The binder covers a largely hydrophobic surface of bacterial PRTRC system protein B, formed by an exposed strand edge, an adjacent helix and the surrounding loops. It is a 93-residue minibinder whose first strand pairs with that edge. All structures here are computed, and the outcomes drawn from them are predictions rather than measurements.

Target sequence: MSDHSTHFEASGGGLVLTAAILLYRHEAPRNLKPYSAARDDAPAFASIHAVKLDDEAQPTIAAGVPLSHAHLRQWTEALGRTVIPEILPDNVLVVHPDILAWWVPEQVRPAYFALSAPPAGLRVLSARTTVPVPYPAHLFIATRSGLGVYSLPRNERPTADTPVLHSPILNVFVDGQLCWGNIPTPKALSIASITEYEAAVFDSWSTHPNLRQDLTISGKGGLIRLWDDLAARRATRFPVSRLKPFGAANRRQVRHPKVTAAASTTTVGKLISGSRL

Starting binder sequence: GPEFLRELEEIMSSGRLTEETIRQLQDVLNRYPEILMIIILIARDENGDLIWFLAVIYRDEDGELTILTITPDSEYQIRVTFEDGRFYVEFLS

Here is the predicted structure of the unmutated complex.
């Protein structure tokens, strides 16, 4: 049971070794070569090895396993695009191995509220789990770490320069990330998963607002009052002017008001670029 | 330089690491008996982006084991050496 490690020591340049794929020659028996050499030898000719840190924090090559299609798919997505021909829906903005971005227009649709101890105004929403409410146009940015949920100021396809607003959706944290809870995450970061991502946002139960509603909307009453009023009035348009500009700069700039005005705009292009990491 | 160098550089020119890339590298390995091993090294740069490069272990005209490093169009110059069962990777730029 000898598992041999081959140590790598990397220095300089800011590169961190992640994996090694070893290709080596194997002499097949003569009677197998015409049939299986290309196929059987390919798995036996290649092994993939993780890079681990030893007890002295030096990178080493761990014991290898045969290289599989799953291994190649993982690195192909990371090291370059595998382009599968497909017709893109009109509302898709970015298709990339690490990022999927799209937008949806404003719409009126049922909202689902399940609040554990609602104030009087919210009991109406809890009792009317299918009450339709207006939503603003939304931007969605999916990554392997989750789903970013944001509002758009206009009901049209955004451009890189379009400002980004906070979403009024209750299960969305102030940093824009959806709180998944018990909702299963989509298995693939692909156009085929858009329906699952949207269902997680629009068809899931709204259970509580984020803790920083003062950063999300303007005016009195907070998000819960806003939704209650929209449902009670049977509104058809979301009041987009109530939504505050999105950005980490807004959180830092609260302590420096004169800088907040100059640095508060986050755009679709900037948000997508920042999400690659 | 070795005759296989231009072939390997052409295979790497796309910058993509796919099943076709692996098959092409295996084909080179099979056609050049002086090549003992091809190692694909995968690394993350300081921005978190992945790059890959080759270390090719072969016997030169004198029969000595030599390691040749081939990078795609990369800002990094890389040297790989093998000593006492360990590979050493130096980034020279």
């Amino acid at each position: 049971m000898s598992d041999h490690s081959t140590h790598f020591e990397a220095s300089g340049g800011g590169l961190v070794l992640t994996a090694a794929i070893l290709l080596y020659r194997h002499e097949a028996p003569r009677n197998l070569k015409p049939y299986s050499a290309a196929r059987d030898d390919a798995p036996a000719f290649a092994s993939i090895h993780a890079v681990k840190l030893d007890d002295e924090a030096q990178p080493t090559i761990a014991a290898g396993v045969p290289l599989s299609h799953a291994h190649l798919r993982q690195w192909t997505e990371a090291l370059g695009r595998t382009v599968i021909p497909e017709i893109l829906p009109d509302n898709v903005l970015v298709v990339h191995p690490d990022i999927l971005a799209w937008w949806v227009p404003e719409q009126v649709r049922p909202a689902y509220f399940a609040l554990s101890a609602p104030p009087a105004g919210l009991r109406v929403l809890s009792a009317r789990t299918t009450v339709p409410v207006p939503y603003p146009a939304h931007l969605f940015i999916a990554t392997r770490s989750g789903l970013g949920v944001y509002s758009l100021p206009r009901n049209e396809r955004p451009t890189a320069d379009t400002p980004v607003l906070h979403s009024p959706i209750l299960n969305v944290f102030v940093d824009g990330q959806l709180c998944w809870g018990n909702i299963p995450t989509p298995k693939a970061l692909s156009i085929a998963s858009i329906t699952e991502y949207e269902a997680a946002v629009f068809d899931s139960w709204s259970t509580h607002p984020n803790l920083r509603q003062d950063l999300t909307i303007s005016g009195k009453g907070g998000l819960i009052r806003l939704w209650d009023d929209l449902a009670a009035r049977r509104a058809t348009r979301f009041p987009v002017s109530r939504l505050k500009p999105f950005g980490a700069a807004n959180r830092r700039q609260v302590r420096h008001p004169k800088v907040t005005a100059a640095a508060s705009t986050t755009t679709v292009g900037k948000l997508i670029s920042g999400s690659r990491l | 330089g070795p005759e296989f160098l231009r072939e390997l550089e052409e295979i790497m020119s796309s910058g993509r690491l796919t099943e076709e890339t692996i098959r092409q590298l295996q084909d080179v390995l099979n056609r050049y008996p002086e090549i003992l091993m091809i190692i694909i090294l995968i690394a993350r740069d300081e921005n978190g982006d992945l790059i890959w490069f080759l270390a090719v272990i072969y016997r030169d005209e004198d029969g000595e084991l030599t390691i040749l490093t081939i990078t795609p169009d990369s800002e990094y110059q890389i040297r790989v050496t093998f000593e006492d069962g360990r590979f050493y990777v130096e980034f020279l730029s």

Each trial mutates the parent, the best design so far, and is judged against it.

The first trial changes T to N at position 18, E to H at 46, D to Y at 49 and Y to K at 88. Of the original residues, only E46 makes a firm contact, a backbone hydrogen bond to target G14. Predicted affinity is essentially unchanged, and the parent stays. That bond is lost, perhaps offsetting new contacts of Y49 and K88 with target T82 and E9.

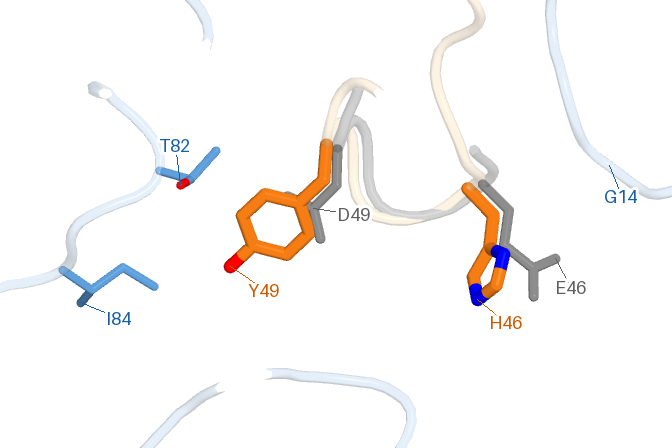
D to Y at 49 and E to H at 46 near target G14, T82 and I84, with old side chains gray, new ones orange and target residues blue. Dashes in these pictures mark polar contacts in a single prediction; the text counts only contacts that most of the models share.

The second trial makes I to T at position 38 and W to L at 52, strand residues that lie against target L23 and L79, respectively. Predicted affinity holds level, so neither is kept. T38 loses the packing but retains its backbone bond to target L23, while L52 still reaches target L79, which may explain the tolerance.

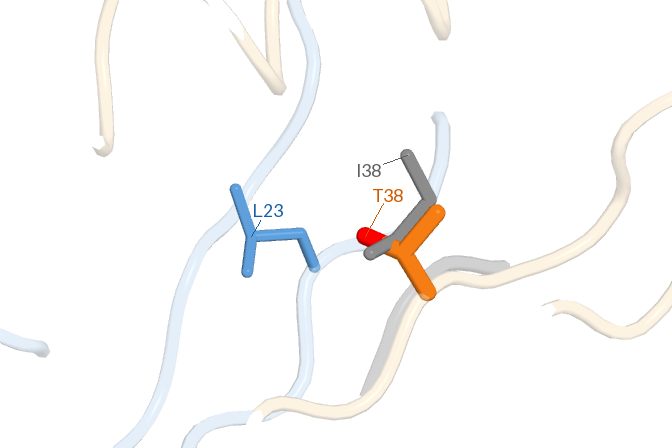
I to T at 38 beside target L23.

Next come N to I at position 47, a loop site with no stable contact, and L to D at 50, where leucine touches target W75, A78 and L79. With little change in predicted affinity, the parent remains. D50 retains only target L79, and I47 finds no partner. The contacts do not make clear why this costs so little.

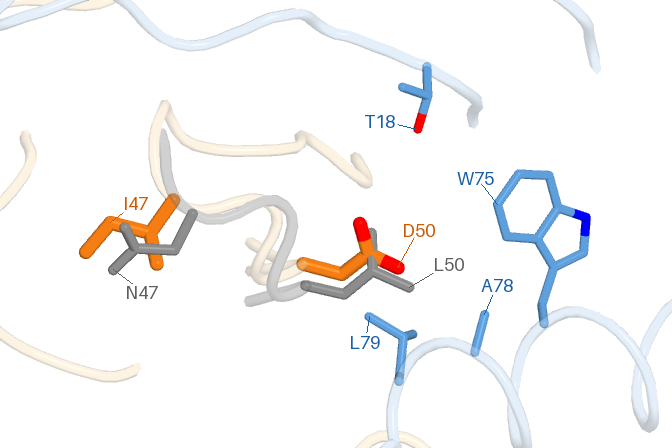
L to D at 50 and N to I at 47, with target T18, W75, A78 and L79.

The fourth trial changes R to Q at position 44, whose backbone bonds to target V16. Predicted affinity is about the same, and arginine stays. Glutamine makes the same bond, as expected for an interaction that does not use the side chain.

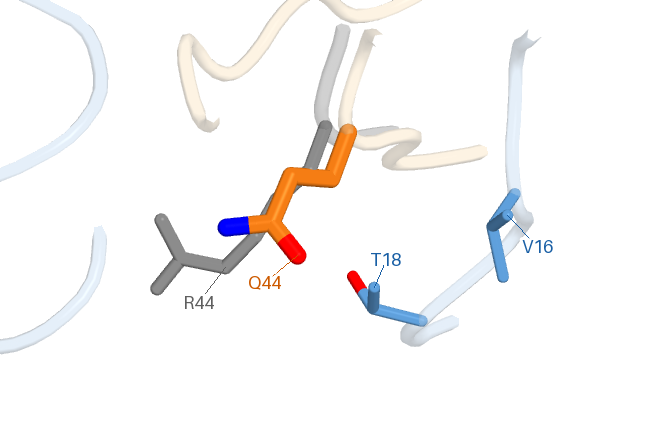
R to Q at 44 beside target V16 and T18.

The fifth trial combines A to V at position 43, which grazes target residues 15 to 18, with R to E at 86, which has no lasting contact. Again predicted affinity hardly moves, and both are dropped. V43 settles against target L15 and L17, but binder I51 and E46 lose contacts nearby, possibly cancelling the gain.

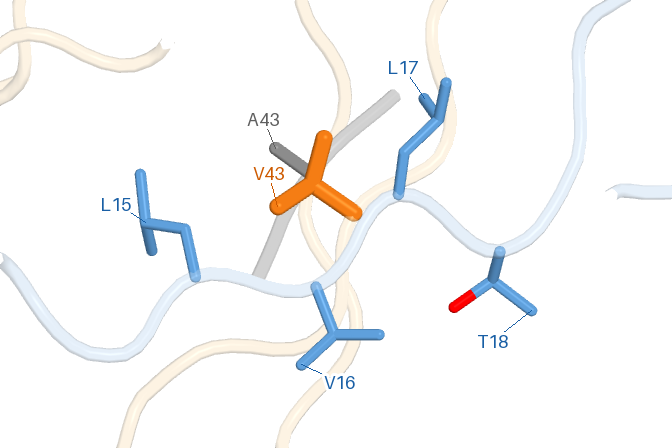
A to V at 43 against target L15, V16, L17 and T18.

The sixth trial makes L to Y at position 50 and W to M at 52. Both original residues touch target L79, and the leucine also meets W75 and A78. Predicted affinity increases, making this the parent. Y50 preserves the helix contacts and also reaches target T18, while M52 stays on target L79. An aromatic ring spanning helix and strand plausibly buries more surface, although the two mutations cannot be separated here.

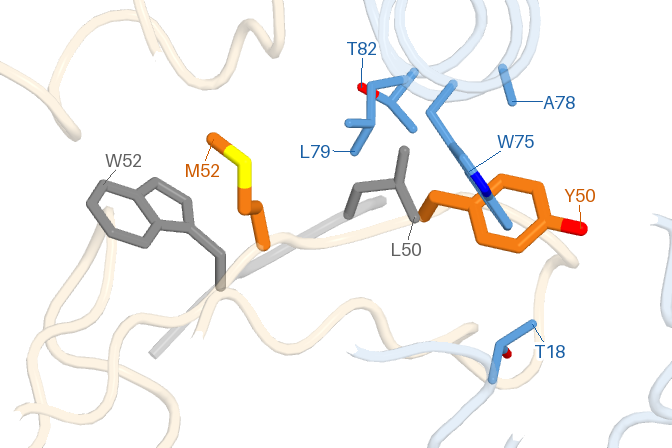
L to Y at 50 and W to M at 52, with target T18, W75, A78 and L79.

The seventh trial changes L to D at position 29, a helical residue resting against target L23, Y24 and R25. There is no clear shift in predicted affinity, and leucine is retained. Aspartate keeps a backbone hydrogen bond with target R25 and adds a salt bridge to it, which may compensate for the lost hydrophobic packing.

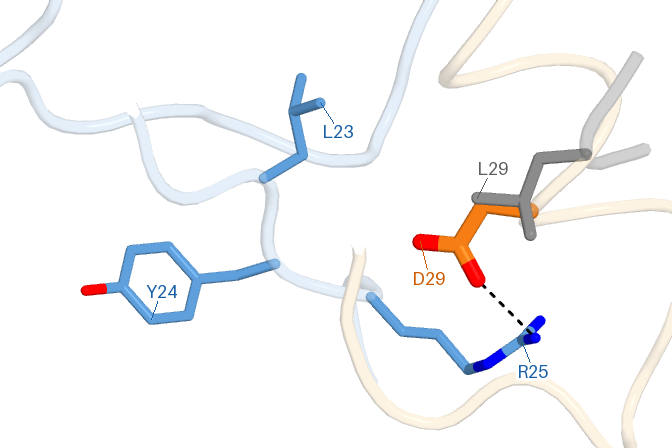
L to D at 29 near target L23, Y24 and R25.

In the eighth trial, F to Y at position 87 and Y to V at 88 alter two fifth-strand residues that lack stable target contacts. Predicted affinity increases, and both carry forward. Y87 lies against target T6 and F8 and forms backbone bonds with H7 and E9, while V88 touches target E9. This additional strand pairing may underlie the gain, but neither mutation is tested alone.

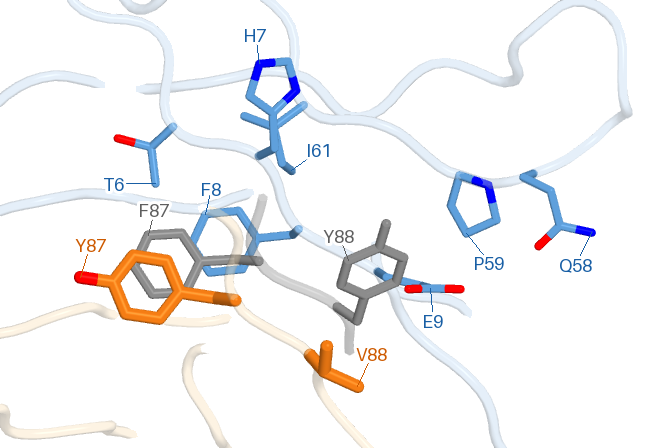
F to Y at 87 and Y to V at 88, with target T6 to E9, Q58, P59 and I61.

The ninth trial makes I to L at position 22, Q to K at 26, N to R at 47 and R to E at 86. In the parent, I22 touches target L67 and L72, Q26 bonds to the backbone of target A44, N47 has no steady partner, and R86 forms a salt bridge with target E9. The combination increases predicted affinity and becomes the parent. Binder L22 now meets target L23 and L67, K26 touches target A44 without the bond, and R47 remains unengaged. E86 sits near the like charge of target E9. Better packing around target L23 may help, but the contacts do not readily explain the gain.

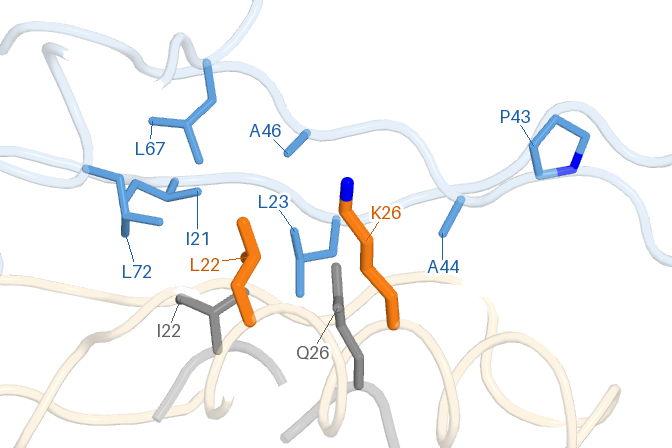
I to L at 22 and Q to K at 26 among target L23, A44, L67 and L72.

The tenth trial pairs D to N at position 49, which brushes target R81 and T82, with Y to F at 50, which contacts target T18, W75, A78 and L79. Predicted affinity remains similar, leaving the parent in place. N49 is still marginal, and F50 keeps the tyrosine's partners, suggesting that the hydroxyl is dispensable.

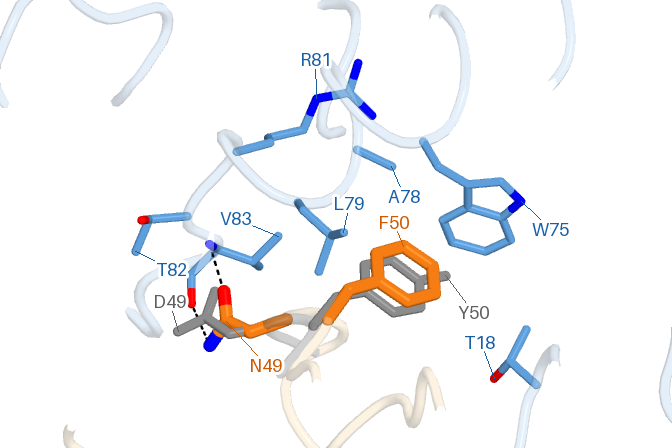
Y to F at 50 and D to N at 49, with target T18, W75, A78, L79 and T82.

The eleventh trial changes E to Q at position 86, close to target E9. Predicted affinity is effectively unaltered, so glutamate stays. Q86 removes the pairing of like charges and touches target H7, so any repulsion there seems to matter little.

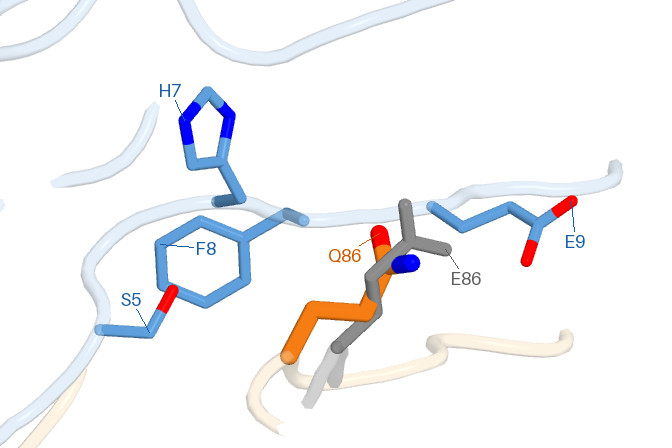
E to Q at 86 near target S5, H7, F8 and E9.

The twelfth trial makes L to E at position 17, K to Y at 26, P to M at 33 and D to Y at 45. Binder L17 nestles against target L72 and L79 and has a backbone hydrogen bond with T76. K26 touches target A44, P33 bonds to target R25, and D45 skims target G14 and L15. Predicted affinity decreases sharply, and the set is discarded. E17 loses the leucine's helix contacts, M33 loses its bond, and binder E19 no longer bonds to target H69, although both tyrosines find hydrophobic partners. A charge facing the nonpolar helix surface is a likely cause, but it is not isolated.

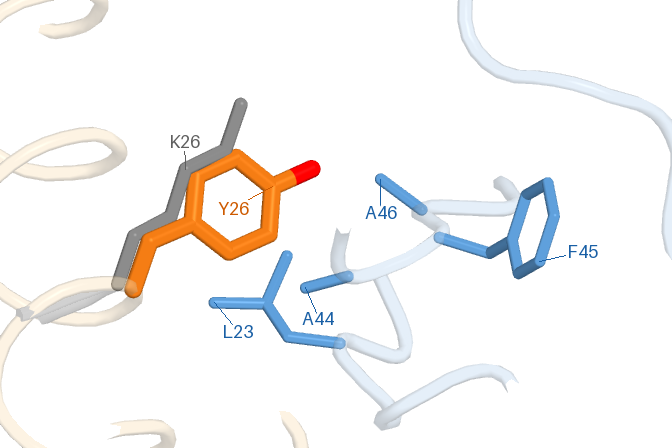
K to Y at 26 beside target L23, A44, F45 and A46.

The thirteenth trial changes N to L at position 30, a helical residue only loosely in touch with target R25, A42, P43 and A44. This single mutation increases predicted affinity and is kept. L30 rests on target P43 and A44, whose nonpolar side chains probably suit leucine better than a polar amide.

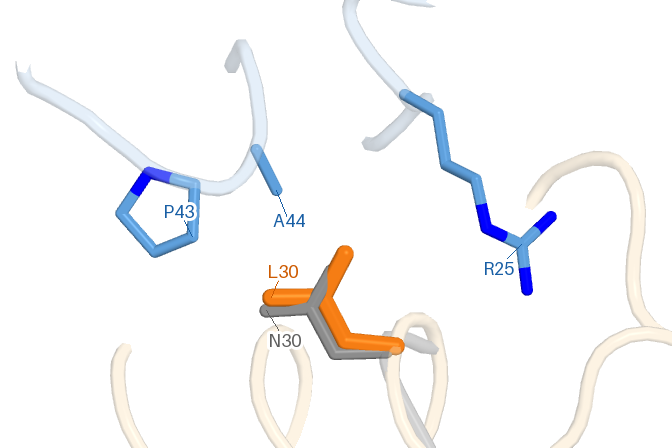
N to L at 30 near target R25, P43 and A44.

The fourteenth trial makes L to Y at position 17, which contacts target L72, T76 and L79, and L to M at 41, which touches target L17. A large decrease in predicted affinity follows, and the parent stands. M41 keeps its partner, whereas Y17 retains only target L79, and the bond from binder E19 to target H69 is again lost. The ring may fit poorly against the helix, though M41 could also contribute.

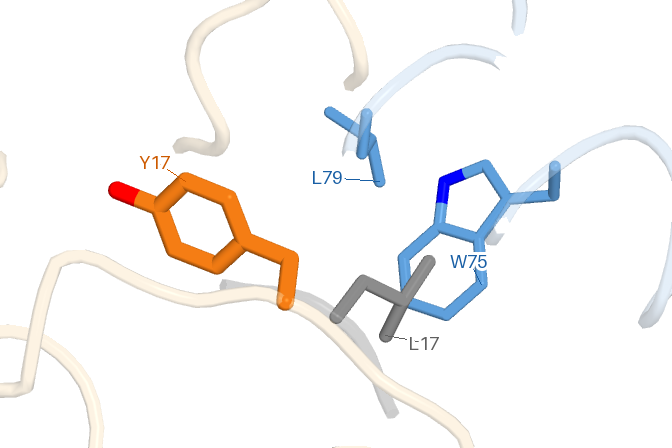
L to Y at 17 beside target W75 and L79.

The fifteenth trial makes L to N at position 30, M to P at 37, R to N at 47 and I to V at 57. L30 covers target P43 and A44, M37 covers target L22 and Y24, and the others have no stable contacts. Predicted affinity decreases, so none is adopted. N30 and P37 now only graze the target. The loss is consistent with the earlier benefit of L30, and proline, lacking a backbone NH, may also disturb the strand.

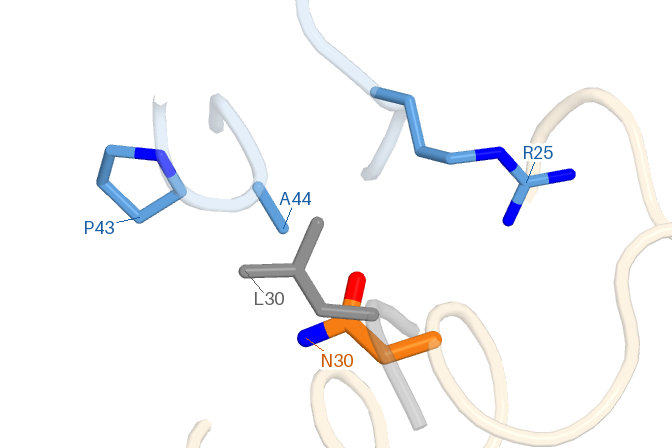
L to N at 30 near target R25, P43 and A44.

The best design comes from the thirteenth trial, with predicted affinity far above that of the start. It carries L22, K26, L30, R47, Y50, M52, E86, Y87 and V88.

Final binder sequence: GPEFLRELEEIMSSGRLTEETLRQLKDVLLRYPEILMIIILIARDERGDYIMFLAVIYRDEDGELTILTITPDSEYQIRVTFEDGEYVVEFLS

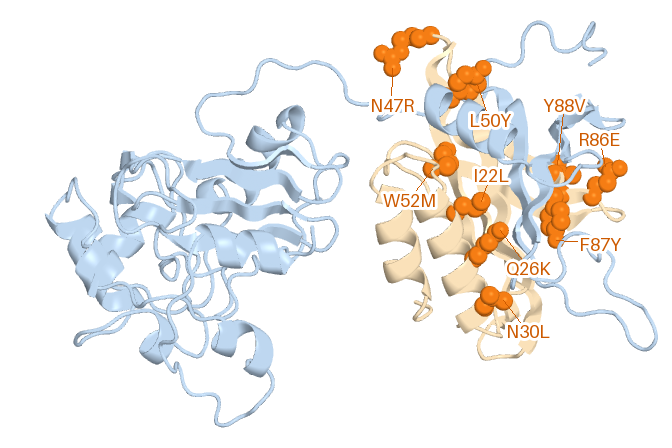
The final complex, with the target pale blue, the binder pale orange and side chains that differ from the start as orange spheres.

The predictions favor a binder whose residues 38 to 44 pair through their backbones with target V16 to L23, with hydrophobic side chains at most positions from 37 to 42. Against the target helix, they favor leucine at binder position 17, a hydrogen bond from E19 to target H69, and an aromatic residue at 50 alongside methionine at 52. Leucine at 30, covering target P43 and A44, is the only gain traced to one mutation. Binder Y87 and V88 are favored together, but their partner is uncertain, since the final model pairs their strand with target P59 and I61 instead of H7 and E9.

Binder positions 44, 47, 49 and 86 tolerate the substitutions tried. Glutamate or tyrosine at 17 and proline at 37 are best avoided, although each is tested only alongside other mutations. Overall, the models reward well-fitted nonpolar contact around the paired strands more than added salt bridges or relief of charge repulsion.